Fitting a helical minibinder to an ABM domain-containing protein

A leucine near the start of the target chain stood out in this site, ringed by side chains from the binder's first and third helices. The target was an ABM domain-containing protein from Mycobacteriales, and the binder had 73 residues. All structures and outcomes here were computed, with no experimental confirmation.

Target sequence: MAAIVWLTGVARQWTATGRPPHAHAAGKALPREEGSMFLQVFQGKVADEDGLRRCMDRWSEELRPGADGYLGSTCGLSDDGTFLCMVRFESEDAARRNSSRPEQGEWWAECERCFEGPVTFMDCPDVTMWLDGGSDDAGFVQVLEGHTTDAHRMRELLTQNGSRLHEVRPEIIGGTFGTYGEDGYIEAVYFRSEAEAREHEKMEVPDDLRELMQEEERIMGKVTYYDLHNPMMISAGTSGMGESR

Starting binder: MSYEDLSQAEKDFIWRLIDEFDEFALGDDLEGAYEVYRELRDYLLETGSNNEFLWFIYREMRRYLAEAYAEEQ

The two are predicted to dock like this:
Amino acid sequence: MAAIVWLTGVARQWTATGRPPHAHAAGKALPREEGSMFLQVFQGKVADEDGLRRCMDRWSEELRPGADGYLGSTCGLSDDGTFLCMVRFESEDAARRNSSRPEQGEWWAECERCFEGPVTFMDCPDVTMWLDGGSDDAGFVQVLEGHTTDAHRMRELLTQNGSRLHEVRPEIIGGTFGTYGEDGYIEAVYFRSEAEAREHEKMEVPDDLRELMQEEERIMGKVTYYDLHNPMMISAGTSGMGESR
Amino acid sequence: MSYEDLSQAEKDFIWRLIDEFDEFALGDDLEGAYEVYRELRDYLLETGSNNEFLWFIYREMRRYLAEAYAEEQ
């Protein structure tokens, strides 16, 4: 369960002082590494796919220019009807400023109606990128979600072995790993194409990588996979508003 | 605008929702809490309100539910 909810308390504080309160329950998180990028993931079952696409297009055109510190998004629809979107920011502070924009709240209220049920948000204050975090040119993205007993070791394995993974499986072009809550993790693995990814899954793995993968499996716990067969990428654009040049 | 700019009907409305939401959350009834959240969302969209207090309550409800549903995963 999330931290204690005190809507009555924070609402009374506002009405008594005339000012928004600053205190509310913080999520439980793994210890953060210094200077980290921030990843926000949202996911939910889609009821109106065309409406959702229009919302995402509107965000990219109208709201993205005002999203200071925004670094890009990787989104897609998985086989079970879940839309998943990974939103990257320079810092947690940048993400919080974006979430506080009135137009962002209004956009989300409209966008949320395209989902059948509740939308889950996972805030990842500690993000690790390997092979530059992936690429907007990826033709396939696989997202892994689970709970780990050792997030620090997972980060080490990814950063130490990314180049070797690319050597053996050239279609793997990078990834982004984030942690949320007490022991949750989310990882996106970017592939040049799905066809290559599936073909190379059949190949024998060199002993050094096999040992690495076995260690990773022991600490990853049960993994939920979301295959983004047709990923949607939103870029940050250049400084000075959007993608001008 | 702020809380003081709400009509009495709006004040009665939002305090009912705040109380109901807290009651559902304390009772560990995420579905009930979600329905209260949805009622506020629909009100804001239907009326086109830009009241800062109402949108603040909306965002707090959203934050709680997002965390609670993430933990259930």

That leucine, Leu7, lay in a target helix running to Thr15. The binder also reached a second helix, from Gly105 to Arg113, and a strand from Thr120 to Asp123. Each mutant was compared with the template, meaning the best design so far.

Predicted binding after E67H+Q73L was stronger. Near the end of binder helix 3, Glu67 had grazed target Ala2 and Ala3, whereas histidine grazed Asp123. In the binder's tail, Gln73 had rested on target Thr120, and leucine covered both Thr120 and Met122. A nonpolar side chain plausibly suited the methionine, though either edit could have supplied the gain. This mutant became the template.

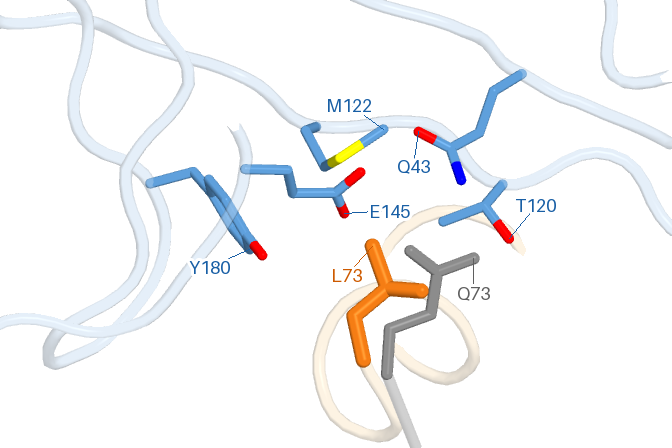
Q73L with target Thr120 and Met122, the old side chain in gray, the new one in orange and target residues in blue. Here and below, any dashes link polar atoms that lie close in one sampled model; some don't hold up in repeat predictions, and the text doesn't count them.

When R63D was applied, predicted binding went up. Arg63, in binder helix 3, had leaned on target His24 but also placed its positive charge near target Arg96. Aspartate made no lasting contact, so the benefit may have come from removing a long, electrostatically repelled side chain. The edit was kept.

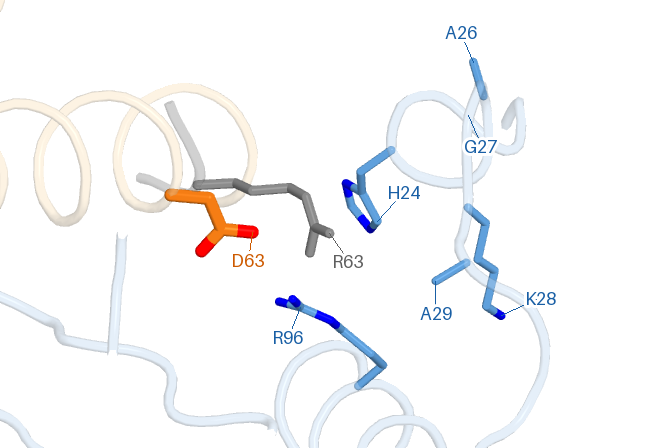
R63D with target His24 and Arg96.

The binder with D19Y+D28G was a predicted hit comparable to the template. In binder helix 1, Asp19 had only brushed target Thr8, while tyrosine lay against it and hydrogen-bonded to Arg12. Glycine at loop position 28 gave up faint contacts with target Ala2 and Ala3. The added contacts brought no net gain, and the template stayed.

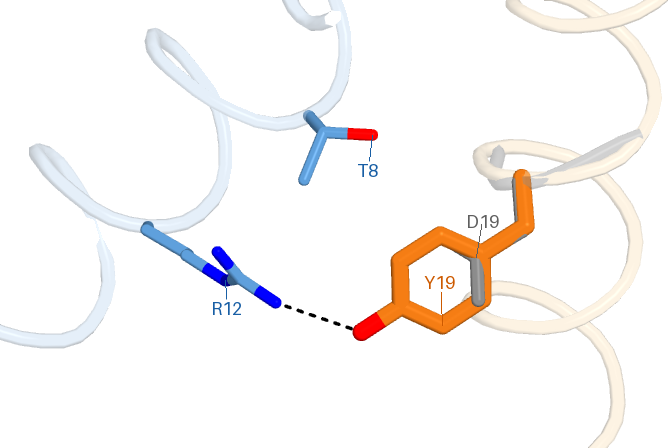
D19Y with target Thr8 and Arg12.

Against the target, the L26E mutant was predicted to perform on par with the template. Leu26, in binder helix 1, had rested against target Ile4, and glutamate merely skimmed Ala2, Ala3 and Val5. That hydrophobic contact seemed dispensable. The edit was not kept.

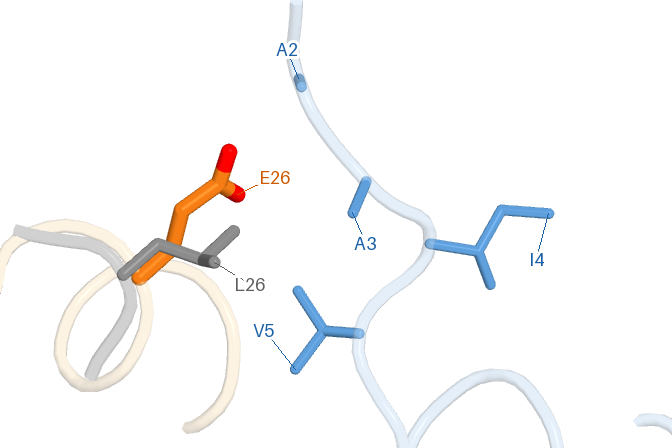
L26E with target Ala2, Ala3, Ile4 and Val5.

On this prediction, D22L+F56M made binding no different. Asp22, in binder helix 1, had hydrogen-bonded to the backbone of target Leu7 and Thr8 and to the Thr8 side chain. Leucine replaced those bonds with nonpolar contact at Ile4 and Leu7. In helix 3, methionine kept Phe56's contacts with target Val10 and Trp14 but lost Pro21. New hydrophobic burial may have offset the losses. The template was unchanged.

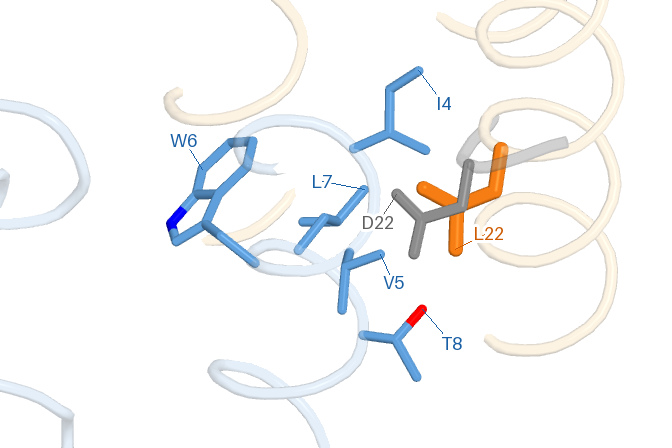
D22L with target Ile4, Leu7 and Thr8.

The W55N+A70V mutant seemed, as modelled, to bind far less strongly than the template. In binder helix 3, Trp55 had covered target Gly105, Glu106 and Ala109, and Ala70 had sat lightly by the Thr120 strand and Tyr180. The mutant could not be placed reliably, so its contacts were unknown. Losing the broad indole ring or crowding the strand with valine were both possible causes, and the pair was dropped.

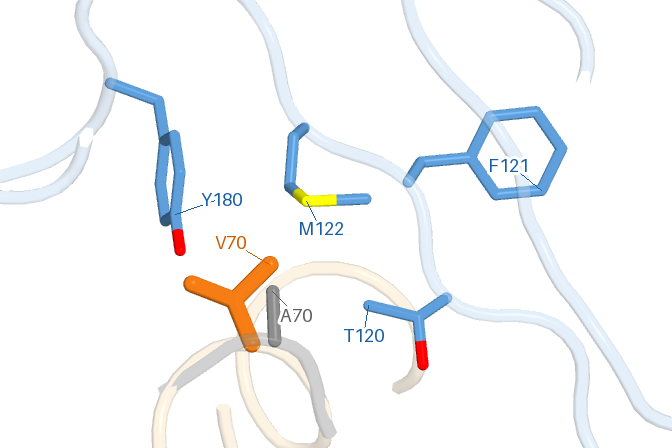
A70V with target Thr120, Phe121, Met122 and Tyr180.

Predicted binding after S2G+R59E was stronger. Glycine near the binder's N-terminus gave up Ser2's hydrogen bond to target Trp14. In helix 3, both Arg59 and its replacement only grazed the region around target Ser99. These contacts did not explain the gain, but others changed. Binder Arg62 and His67 now met target Phe121, and Ala66 met Thr120, although Leu73 left Thr120. Helix 3 had apparently settled better against the strand. Both edits entered the template.

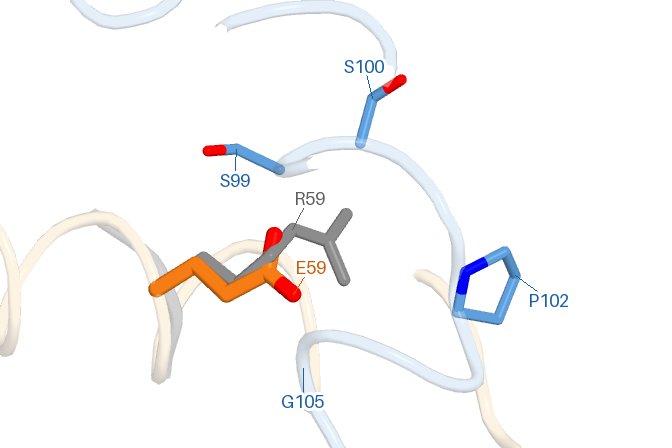
R59E with target Ser99, Ser100, Pro102 and Gly105.

With D63E+H67K applied, predicted binding went sharply down. Binder His67 had lain against target Phe121 and hydrogen-bonded to Asp123, but lysine held neither, despite a charge complementary to aspartate. Position 63 traded a faint contact with Phe121 for one with His24. Binder Arg62 also lost Phe121, and Ala66 lost both Thr120 and a backbone hydrogen bond to Phe121. This suggested a loosened hold on the strand, and the mutant was discarded.

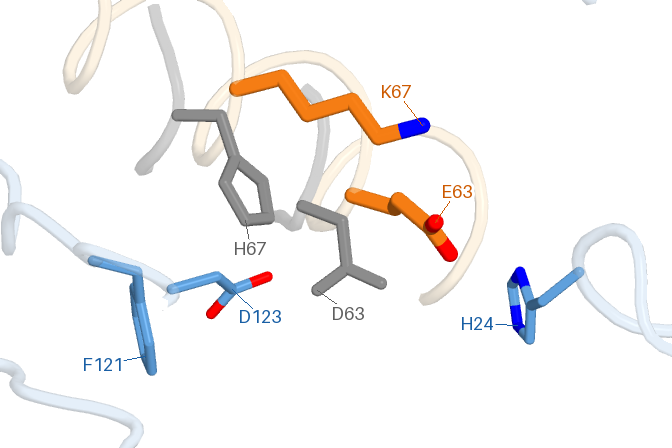
D63E+H67K with target His24, Phe121 and Asp123.

The binder with D19G+F21R was a far weaker predicted hit than the template. In binder helix 1, Phe21 had pressed against target Leu7 and Asp19 had brushed Thr8, and neither replacement held a contact. The binder shifted, pulling its Tyr3 from target Thr15 and its Trp15 from Ala11 and Arg12. Arginine was probably a poor partner for leucine, and glycine may have destabilized the helix. Neither edit was kept.

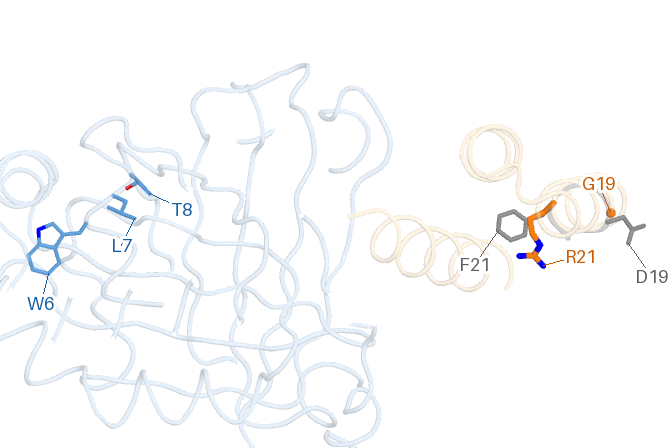
D19G+F21R with target Trp6, Leu7 and Thr8.

Against the target, the D63Q mutant was predicted to perform worse than the template. Binder Asp63 had just reached target Phe121, whereas glutamine brushed Arg96. Binder Ala66 lost Thr120 and His67 lost Phe121, although Leu73 regained Thr120. The longer, neutral side chain seemed to disturb how helix 3 sat on the strand, so aspartate stayed.

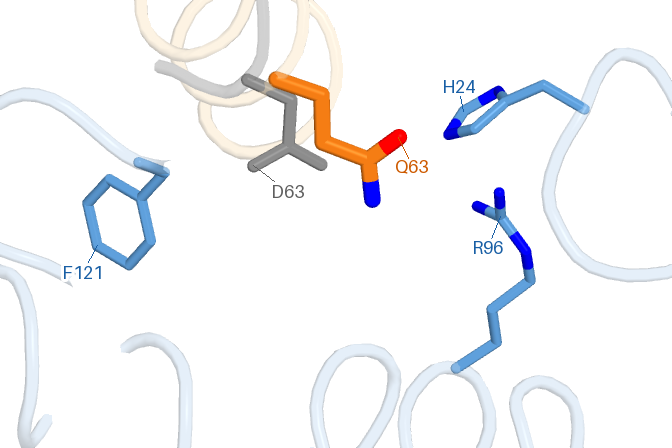
D63Q with target His24, Arg96 and Phe121.

On this prediction, D22E+F56A made binding much weaker. Glutamate at binder position 22 kept a hydrogen bond to target Thr8 but lost aspartate's bonds to the backbone. Alanine at 56 reached only Trp14, leaving Val10 and Pro21, and binder Arg62 lost Trp108 and Phe121. Since D22L+F56M had been tolerated without those backbone bonds, lost hydrophobic bulk was a plausible cause, though neither edit was isolated. The template stood.

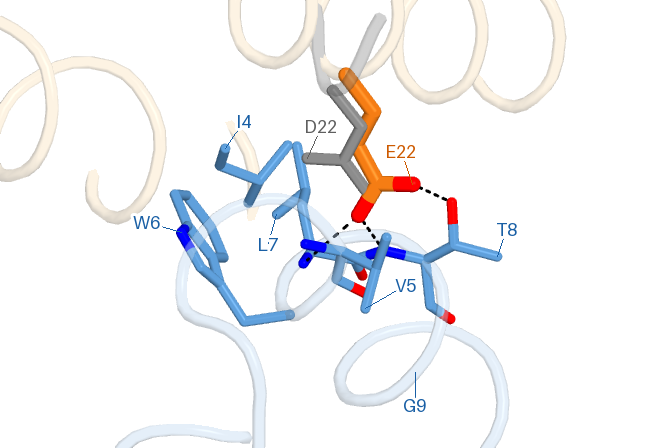
D22E with target Val5, Leu7 and Thr8.

The D63E mutant seemed, as modelled, to bind less strongly than the template. Unlike aspartate, glutamate lay against target His24 and came close to the like-charged Asp123. Binder Arg62 and His67 lost Phe121, and Ala66 lost Thr120. Since arginine, glutamine and glutamate had all trailed aspartate, a short side chain appeared to matter beyond charge alone. The steeper fall with D63E+H67K suggested that lysine had carried its own cost. Asp63 was retained.

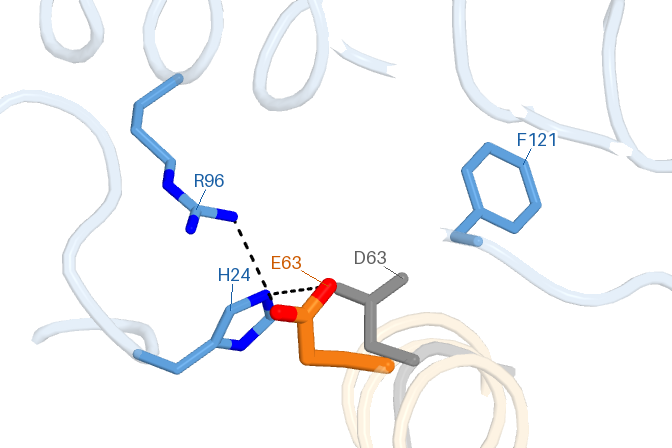
D63E with target His24, Arg96 and Phe121.

Predicted binding after R62L+L73M was far weaker. Arg62, in binder helix 3, had stretched across target Trp108 and Phe121, while leucine only skimmed Trp108 and Glu112. Methionine at 73 added target Gln43 and Thr120 to Met122, but binder Ala66 lost Thr120. Arginine's long chain and flat, charged tip can suit aromatic rings, and the extra tail contacts may have been a poor exchange. Both edits were dropped.

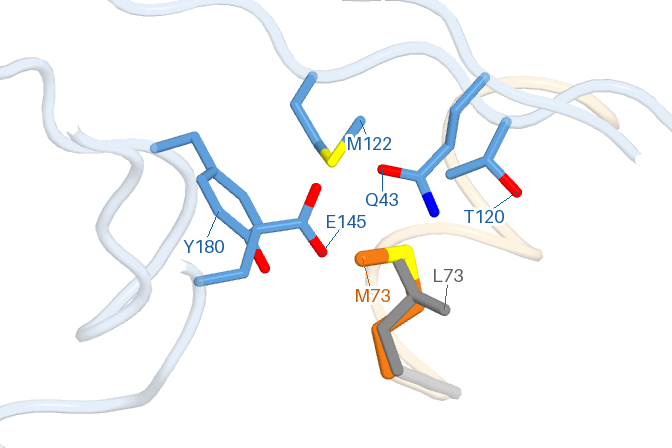
L73M with target Gln43, Thr120 and Met122.

When N50H+L73Q was applied, predicted binding went steeply down. Binder Asn50, in a loop, had made no lasting contact, and histidine just reached target Glu106. Gln73 left Met122, hydrogen-bonding to Thr120 and through its backbone to His147. Binder Arg62, Ala66 and His67 all lost contacts with the strand. The polar tail may have favored a poorer seating, though His50 could have contributed. The template was unchanged.

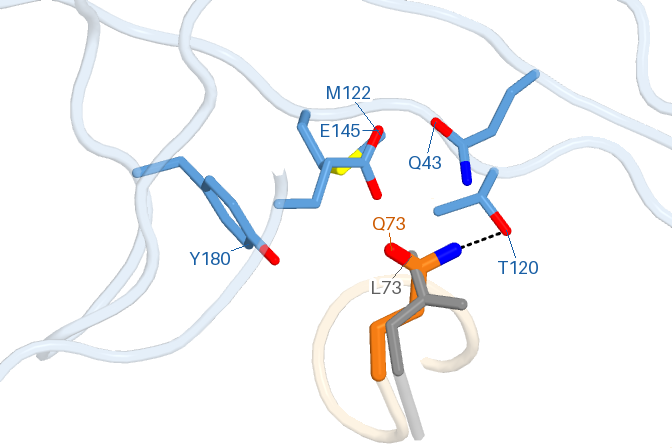
L73Q with target Thr120 and Met122.

The binder with W15H+L45Q was a much weaker predicted hit than the template. Trp15, in binder helix 1, had covered target Ala11 and Arg12. Leu45, in helix 2, had nestled against Ala109, Glu110 and Arg113. No dependable bound arrangement emerged for the mutant. Both edits reduced nonpolar surface, possibly weakening the hold on both target helices at once, and neither was kept.

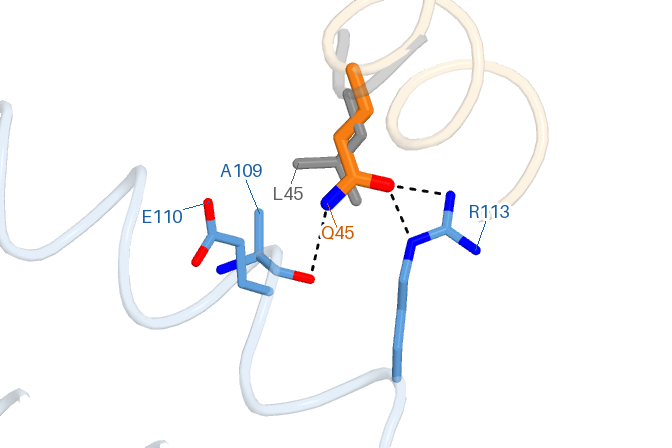
L45Q with target Ala109, Glu110 and Arg113.

Against the target, the L26I mutant was predicted to perform on par with the template. Binder Leu26 by now only brushed target Ala3, and isoleucine held no contact. As with L26E, the position appeared peripheral, and leucine stayed.

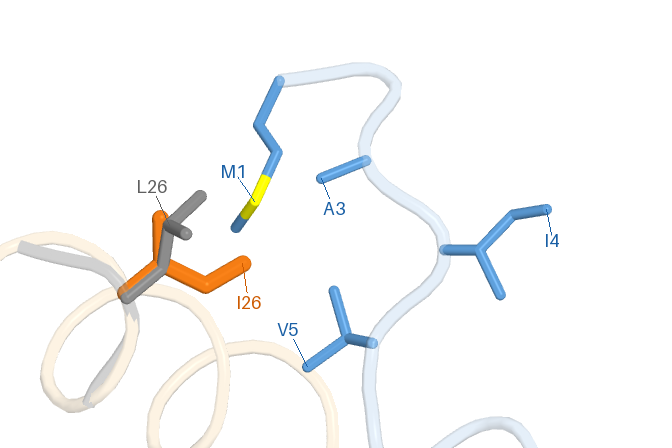
L26I with target Ala3, Ile4 and Val5.

On this prediction, Y37H+E60I made binding stronger. In binder helix 2, histidine preserved Tyr37's hydrogen bond to target Glu112. Binder Arg41 gained close contact with Glu112 and Arg113, and Tyr58 gained a hydrogen bond to Glu112. In helix 3, Glu60 had touched target Trp6, Leu7 and Ala23, while isoleucine met only Leu7. The smaller ring may have made room around Glu112, and isoleucine may have suited Leu7 better than a charge did. The effects could not be separated, and both edits entered the template.

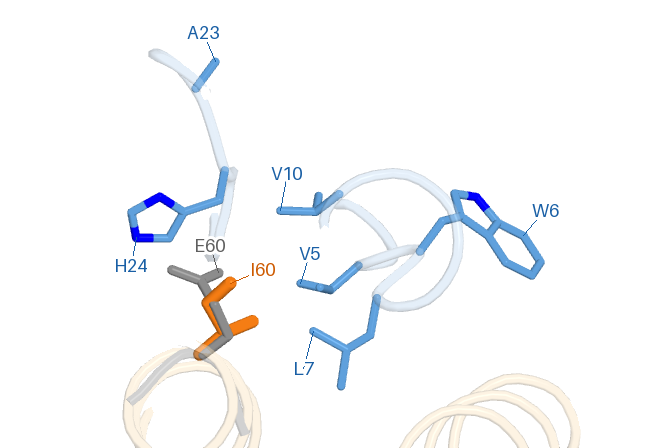
E60I with target Trp6, Leu7 and Ala23.

The W55F+R62E mutant seemed, as modelled, to bind far less strongly than the template. Binder Trp55 had covered target Glu106 and Ala109, whereas phenylalanine met Gly105 and Glu106. Glu62 kept arginine's contacts with Trp108 and Phe121 and hydrogen-bonded to Trp108, but brought a negative charge near target Glu112. That repulsion, the uncovered Ala109, or both could have explained the drop. The pair was discarded.

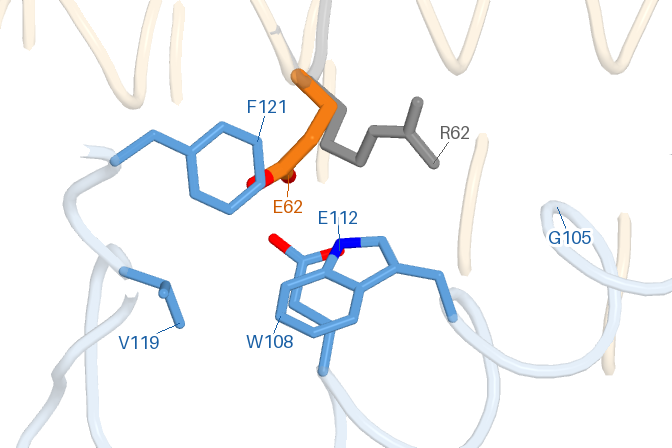
R62E with target Trp108, Glu112 and Phe121.

The best design overall carried S2G+Y37H+R59E+E60I+R63D+E67H+Q73L. Its interface was modelled with confidence, and its predicted binding was far stronger than that of the starting binder.

Final binder: MGYEDLSQAEKDFIWRLIDEFDEFALGDDLEGAYEVHRELRDYLLETGSNNEFLWFIYEIMRDYLAHAYAEEL

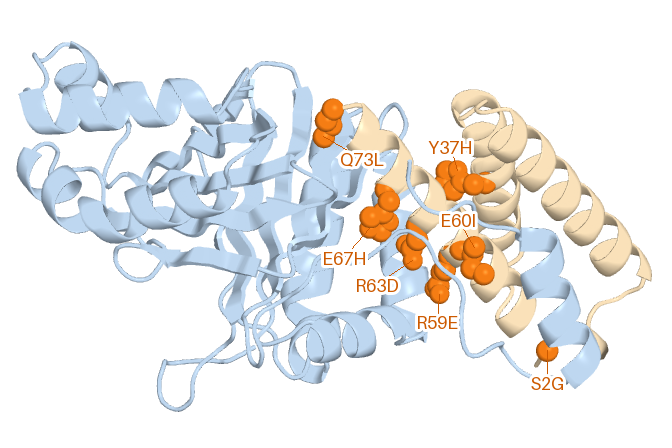
The final complex, with the target in pale blue, the binder in pale orange and side chains that differ from the start as orange spheres.

Taken together, the predictions favored hydrophobic cover for the target's first helix. Binder Ile18, Phe21, Ile57, Ile60 and Met61 surrounded target Leu7, while Trp15, Phe53 and a bulky residue at 56 covered the stretch from Val10 to Thr15. Binder Asp22 bonded to the backbone there, although a mutant with leucine did about as well.

At the second target helix, the favored designs placed large nonpolar side chains, Leu45 and Trp55, over Ala109, and offered Glu112 polar partners in His37, Arg41 and Tyr58. Along the strand, they used Arg62 to span target Trp108 and Phe121, a small Ala66 against the backbone, His67 for Phe121 and Asp123, and Leu73 for Met122. Most of these preferences rested on paired edits or modelled contacts. The clearest single-edit preference was for short, acidic aspartate at binder position 63, while position 26 mattered little.

The predictions argued against longer side chains at 63, like charges near target Arg96, Glu112 or Asp123, and shrinking the large hydrophobic residues. Extra contacts at the rim did not pay off when helix 3 lost its hold on target Phe121.